Biochemist: The target is a PadR family transcriptional regulator from Actinomycetota: MTEQALYILASLARAECHGYGISRDAEELSGGRVRLTAGTLYGALNRLTADGLVEPAGEREVQGRRRRYYRITAAGSAALAEEVERLRSTAAVLGARVRTAPA

The starting design is a 92-residue minibinder: SKVFKEIEKLIKKYFKEKAKLLKNGKNLEDLDKLSDEKFKDLLEVFFKNGVISFLIAFLIAMLVLGQDPRDDDAYELYYDIYKRYKKKFEKQ

Modelled complex:
Amino acid sequence: MTEQALYILASLARAECHGYGISRDAEELSGGRVRLTAGTLYGALNRLTADGLVEPAGEREVQGRRRRYYRITAAGSAALAEEVERLRSTAAVLGARVRTAPA
Amino acid sequence: SKVFKEIEKLIKKYFKEKAKLLKNGKNLEDLDKLSDEKFKDLLEVFFKNGVISFLIAFLIAMLVLGQDPRDDDAYELYYDIYKRYKKKFEKQ
Repeated sequence: MTEQALYILASLARAECHGYGISRDAEELSGGRVRLTAGTLYGALNRLTADGLVEPAGEREVQGRRRRYYRITAAGSAALAEEVERLRSTAAVLGARVRTAPA
Repeated sequence: SKVFKEIEKLIKKYFKEKAKLLKNGKNLEDLDKLSDEKFKDLLEVFFKNGVISFLIAFLIAMLVLGQDPRDDDAYELYYDIYKRYKKKFEKQ
């Protein structure tokens, strides 16, 4: 799973959201490492939707413009949980090596 | 005019690069990055020629990219790029 996909799913795990909101949340959650611009955001959302991890959640009007909302699916929640566990396990293994390295 | 010729060159370059990526089977992430990079190039042409309207740049970008200009998320995302570029341009 790409880092972009990870933070998009993490954002949507909290609540359904529109694209700009996802981009802002992903940037915050990643400490600035993941910055989703217009092309990359839509590309990632399209791929996640095609994979069944995300789905459309309706539209709202804001200041005369339209916002499309997305939500995480059950498959997306499962994929996110699997990735989080993979990262936790990796961190535990590597953390042990850091603690045993020469000081 | 000079600015229109520069914009025309950028648009032609964008479609040439897009066609090359698609022909070579490059992933969609490369296509996504191309779109963002070309918006920044458009802004550079605009600012060098004294055209500072975000709305005009945004509408040209939406037309070229085939995106809905009424999409609030696109508006906000491209406006963030515009703000960052404007800040960089003013520091030079």

How does it sit?

Structural biologist: Its second helix lies against target Thr37, Gly39, Thr40 and Arg47. Its fourth helix and the preceding loop reach target His18 to Tyr20, Ala38, Leu41, Tyr42 and the basic stretch from Arg65 to Arg68. All structures and outcomes here are computed predictions about the interface, not measurements.

Biochemist: What does Asp32Ser do?

Structural biologist: Binder Asp32 rests against target Gly39 and Thr40. The variant ranks worse than the start. No reliable binding arrangement emerges, so contacts cannot explain why.

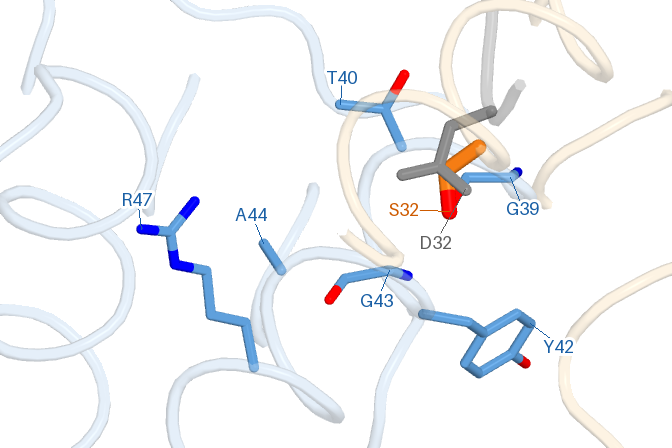
Asp32Ser near target Gly39, Thr40 and Arg47, with the old side chain gray, the new one orange and target residues blue. The close-ups each come from a single predicted structure, whose polar contacts are dashed; the description keeps to bonds found in a majority of the models.

Biochemist: And Leu28Ser + Ser35Ile + Ile52Tyr?

Structural biologist: Binder Leu28 leans on target Arg47, while the other two positions make no consistent contact. The modelled interface improves, making this the working design, on which further mutations build. Ser28 hydrogen-bonds to target Arg47, Ile35 grazes target Gly39, and Tyr52, in a loop, has no lasting partner. A polar neighbor may suit the arginine, but no single mutation can take the credit.

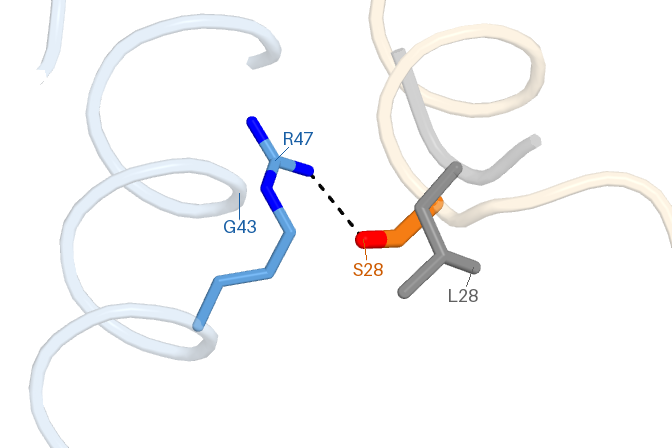
Leu28Ser with target Gly43 and Arg47.

Biochemist: How does Asp32Ala fare on that background?

Structural biologist: Binder Asp32 now forms a salt bridge with target Arg47, besides touching Gly39 and Thr40. Computed binding goes down. Alanine keeps only the Gly39 contact, and binder Ser28 loses its hydrogen bond, suggesting that the carboxylate helps position the arginine.

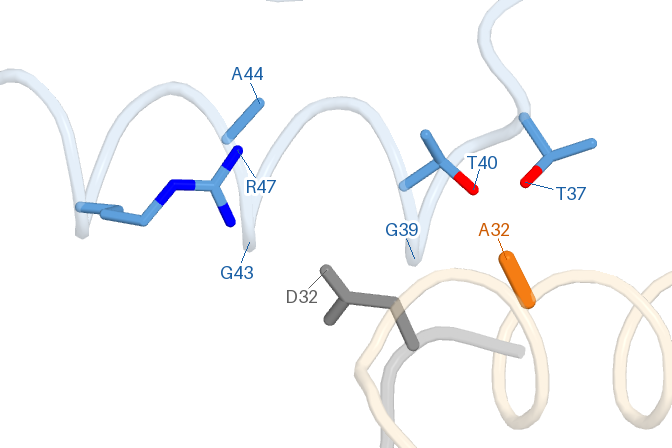
Asp32Ala with target Gly39, Thr40 and Arg47.

Biochemist: What about Arg84Met?

Structural biologist: Binder Arg84, in the fourth helix, sits near the like charges of target Arg24 and Arg35. The variant ranks far worse. Removing repulsion might seem helpful, but the binder cannot be placed with confidence, leaving the loss unexplained.

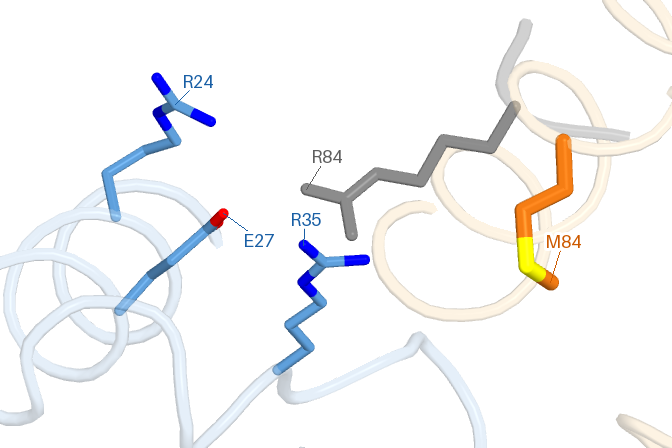
Arg84Met laid onto the working design's pose, near target Arg24, Glu27 and Arg35.

Biochemist: And Ile81Ser, a turn earlier?

Structural biologist: Binder Ile81 presses against target Thr37. Computed binding goes up sharply, and Ser81 joins the working design. Serine only brushes that threonine, while binder Ile35 settles against target Gly39. A smaller side chain may let the helices seat better.

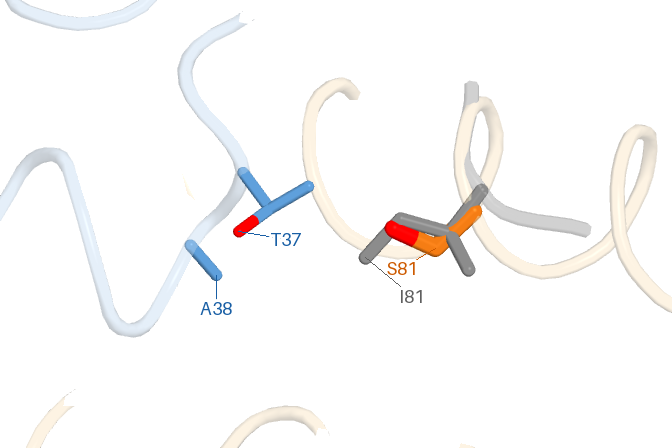
Ile81Ser with target Thr37 and Ala38.

Biochemist: What happens with Asp80Tyr?

Structural biologist: Binder Asp80 lies against target Tyr20 and hydrogen-bonds to it. The modelled interface deteriorates greatly. Tyrosine touches target Tyr20 and Arg24 and bonds to Glu27, but the original hydrogen bond goes, as do links from binder Asp68 and Arg70 to target Arg66. The ring probably shifts the binder at a cost that its new contacts cannot repay.

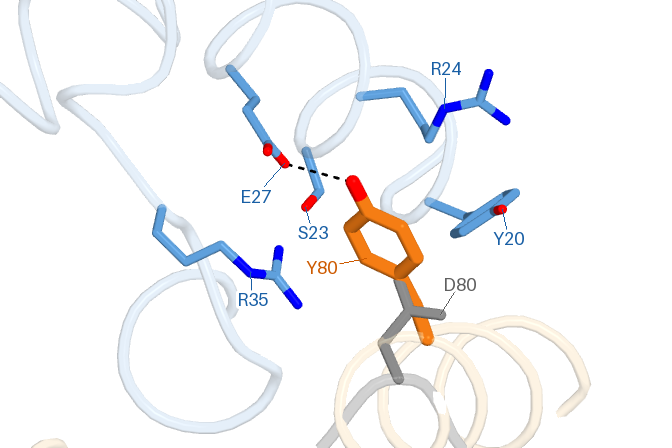
Asp80Tyr with target Tyr20, Arg24 and Glu27.

Biochemist: And Asp73Arg?

Structural biologist: Binder Asp73, early in the fourth helix, hydrogen-bonds to target His18 and the backbone of Gly19 and Tyr20. The mutation is computed to be strongly unfavorable, with no dependable placement. Those backbone groups begin a target helix, a site that probably favors a small anion over a long cation.

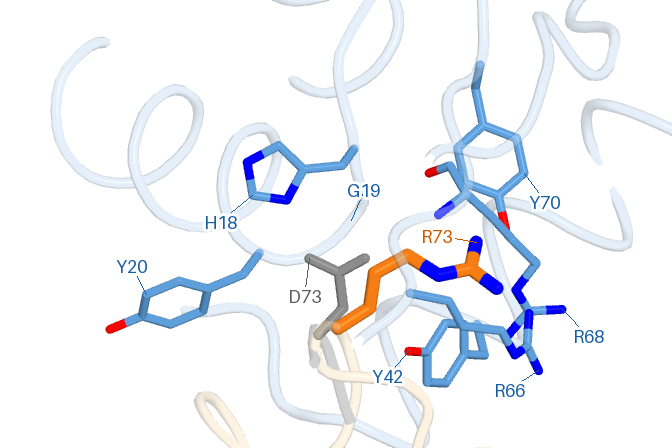
Asp73Arg laid onto the working design's pose, near target His18, Gly19 and Tyr20.

Biochemist: What about Asp32Ser + Asp72Glu + Asp80Val?

Structural biologist: Binder Asp32 pairs with target Arg47, Asp72 with target Arg65 and Arg67, and Asp80 bonds to target Tyr20. The combination ranks worse. Ser32 bonds to the backbone of target Gly39 but has no salt bridge, Glu72 keeps only the bridge to Arg65, and Val80 scarcely reaches Tyr20. Any of these polar losses could contribute.

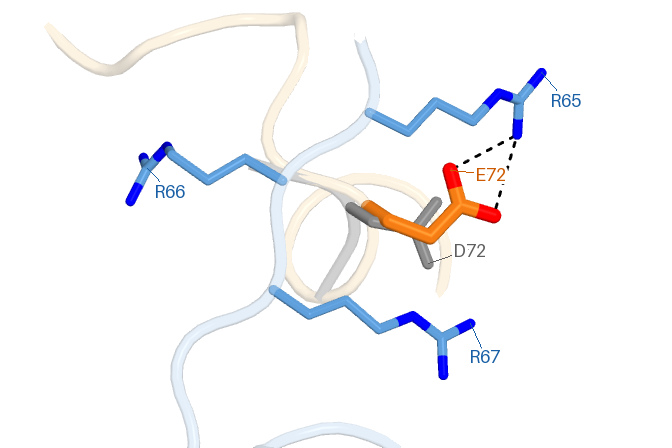
Asp72Glu with target Arg65, Arg66 and Arg67.

Biochemist: How does Asp73Met compare?

Structural biologist: Binder Asp73 holds the target's His18 to Tyr20 segment through hydrogen bonds. Methionine is expected to reduce affinity. It contacts target Gly19, Leu41, Tyr42 and Leu45 but makes none of those bonds, and the backbone of binder Ala74 loses its bond to Tyr42. Nonpolar contact seems a poor substitute here.

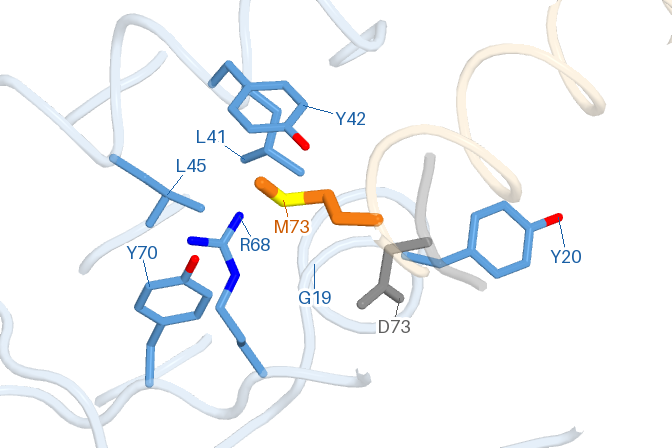
Asp73Met with target Gly19, Leu41, Tyr42 and Leu45.

Biochemist: And Leu77Phe?

Structural biologist: Binder Leu77, in the fourth helix, nestles among target Tyr20, Ala38, Leu41 and Tyr42. Computed binding goes down. The ring additionally reaches target Gly19, Ser23 and Thr37, but contacts rearrange elsewhere: binder Asp32 loses its salt bridge and Ile35 leaves target Gly39. The extra bulk may displace the second helix.

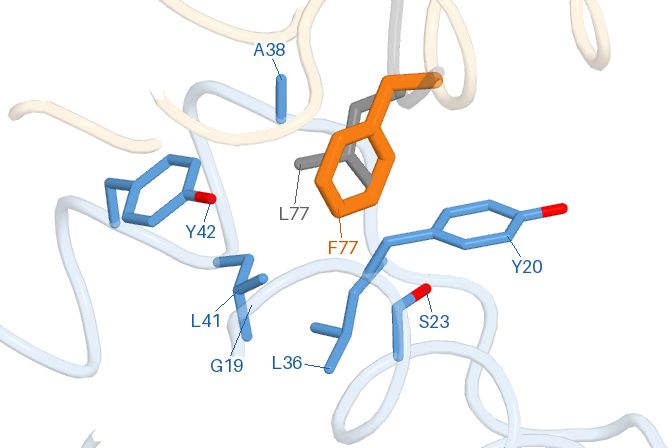
Leu77Phe with target Tyr20, Ala38, Leu41 and Tyr42.

Biochemist: What does Asp73His do?

Structural biologist: Binder Asp73 caps the target helix at Gly19 and Tyr20, beside His18. Histidine ranks far worse and yields no trustworthy complex. Although polar, its bulky, mostly neutral ring presumably cannot replace the carboxylate.

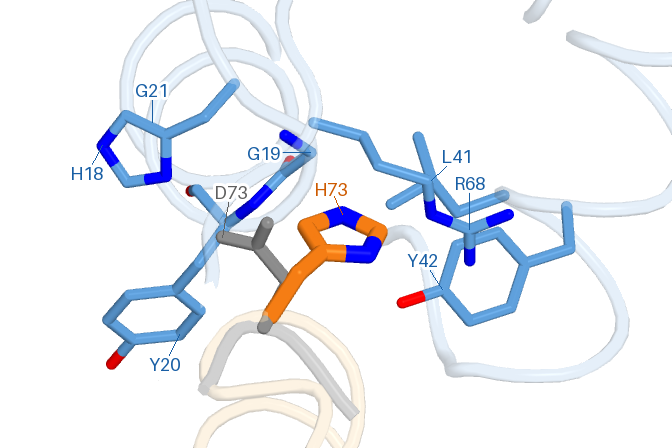
Asp73His laid onto the working design's pose, near target His18, Gly19 and Tyr20.

Biochemist: And Asp32Glu?

Structural biologist: Binder Asp32 touches target Gly39 and Thr40 while pairing with Arg47. The modelled interface deteriorates sharply. Glutamate keeps the salt bridge but trades target Thr40 for Gly43, and binder Ile35 comes off Gly39. Length apparently matters as well as charge.

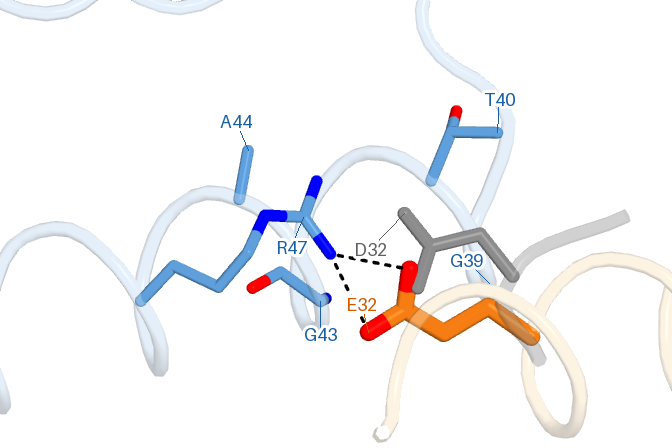
Asp32Glu with target Gly39, Gly43 and Arg47.

Biochemist: What about Ile35Tyr + Arg70Glu + Glu76Ile?

Structural biologist: Binder Ile35 meets target Gly39, loop residue Arg70 shares a backbone hydrogen bond with target Arg66, and Glu76 rests on target Tyr20. Together the mutations are computed to be highly unfavorable. Tyrosine might crowd the glycine surface, but without a reliable structure or separate variants, the cause stays open.

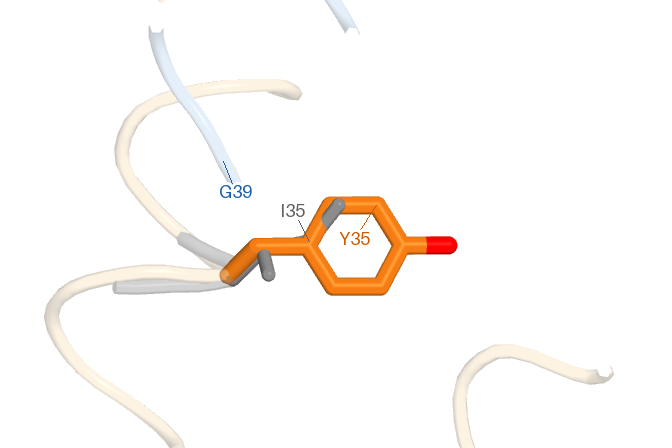
Ile35Tyr laid onto the working design's pose, near target Gly39.

Biochemist: How does Asp80Met fare?

Structural biologist: Binder Asp80 both touches and hydrogen-bonds to target Tyr20. Computed binding falls steeply. Methionine keeps the contact without the bond, while binder Arg84 gains a salt bridge to target Glu27. Tyrosine and valine also lack the bond to Tyr20, which suggests that it matters.

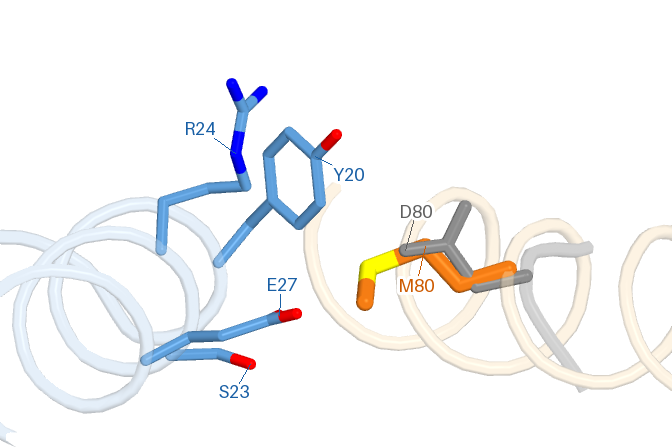
Asp80Met with target Tyr20, Ser23 and Arg24.

Biochemist: And Ser81Leu?

Structural biologist: Binder Ser81 just skims target Thr37. Leucine is expected to reduce affinity greatly. It presses on that threonine as isoleucine does, while binder Ile35 loses target Gly39 and binder Asp68 loses its bridge to target Arg66. Bulk here plausibly props the surfaces apart.

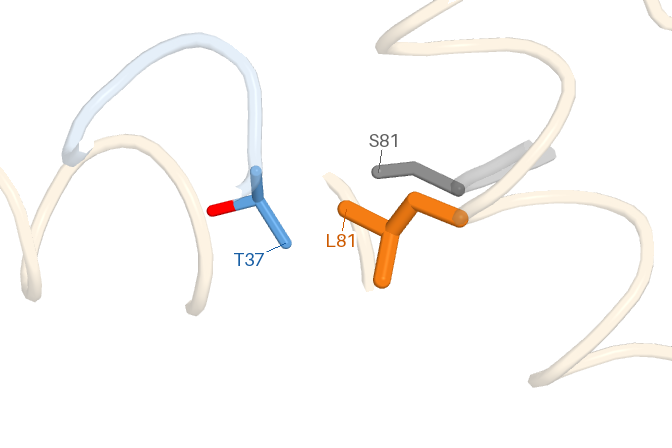
Ser81Leu with target Thr37.

Biochemist: What happens with Lys38Phe?

Structural biologist: Binder Lys38, in the second helix, has no consistent target contact. The variant ranks better and becomes the working design. Phenylalanine has none either, though binder Ser28 now rests against target Arg47 and binder Asp73 gains a salt bridge with target Arg67. The effect may be indirect, through the binder's own packing.

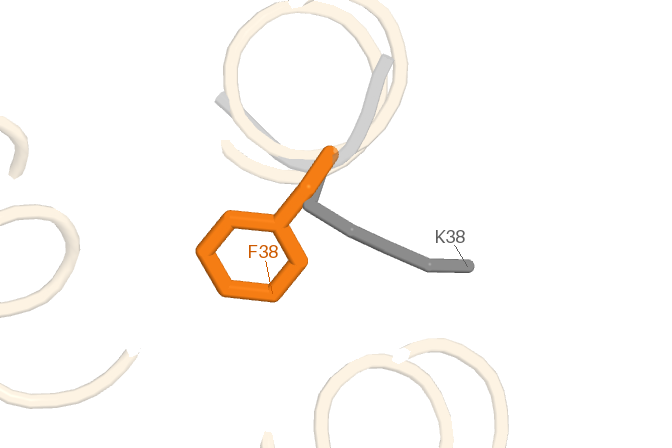
Lys38Phe, with no target residue close enough to draw.

Biochemist: And Asp36Asn?

Structural biologist: Binder Asp36, in the same helix, hydrogen-bonds to target Thr37 and the backbone of Gly39. The variant ranks far worse. Asparagine bonds to target Thr37 and Thr40 but loses the backbone bond. This is the start of another target helix, where a negative charge probably serves better than a neutral amide.

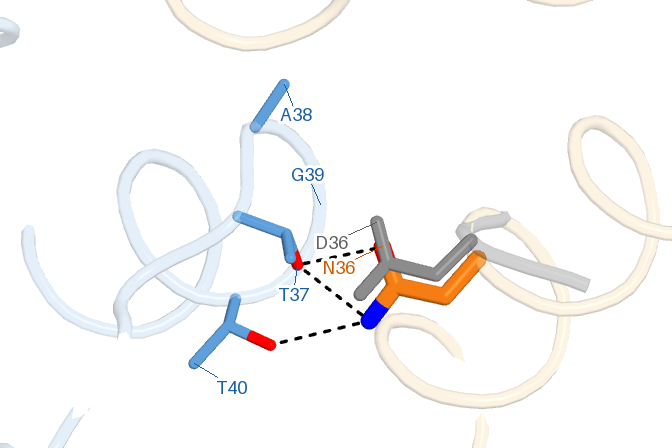
Asp36Asn with target Thr37, Gly39 and Thr40.

Biochemist: Which design comes out best overall?

Structural biologist: The one carrying Leu28Ser + Ser35Ile + Lys38Phe + Ile52Tyr + Ile81Ser, which ranks far better than the start and has a confidently predicted interface. Its sequence is: SKVFKEIEKLIKKYFKEKAKLLKNGKNSEDLDKLIDEFFKDLLEVFFKNGVYSFLIAFLIAMLVLGQDPRDDDAYELYYDSYKRYKKKFEKQ

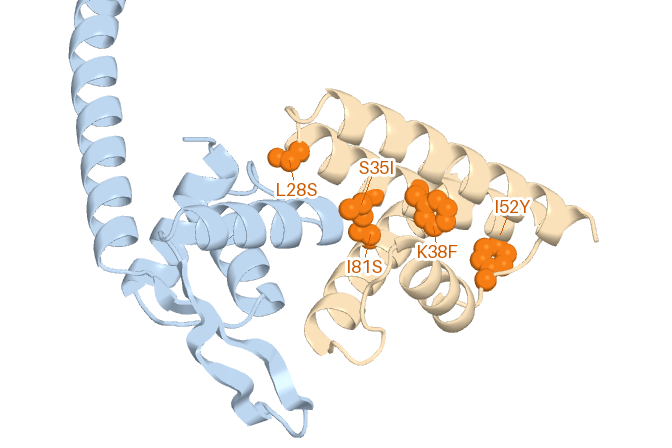
The final complex, with the target pale blue, the binder pale orange and side chains that differ from the start as orange spheres.

Biochemist: So what does this target want from a binder?

Structural biologist: The predictions favor precisely placed aspartates around a modest hydrophobic center. Binder Asp36 and Asp73 meet the starts of target helices, Asp32 pairs with target Arg47, and Asp80 bonds to target Tyr20. Binder Leu77 fits among target Tyr20, Ala38, Leu41 and Tyr42, while binder Asp71, Asp72 and Glu76 face the target's arginine-rich strand.

They also favor a small serine at binder position 81 and, for less evident reasons, Arg84 and Phe38. Binder Ser28, Ile35 and Tyr52 are supported only as a group. They disfavor added bulk at 77 or 81 and replacement of the key aspartates, even by glutamate at 32 or asparagine at 36. Extra contacts from a larger side chain are not expected to help when they disturb the fit elsewhere.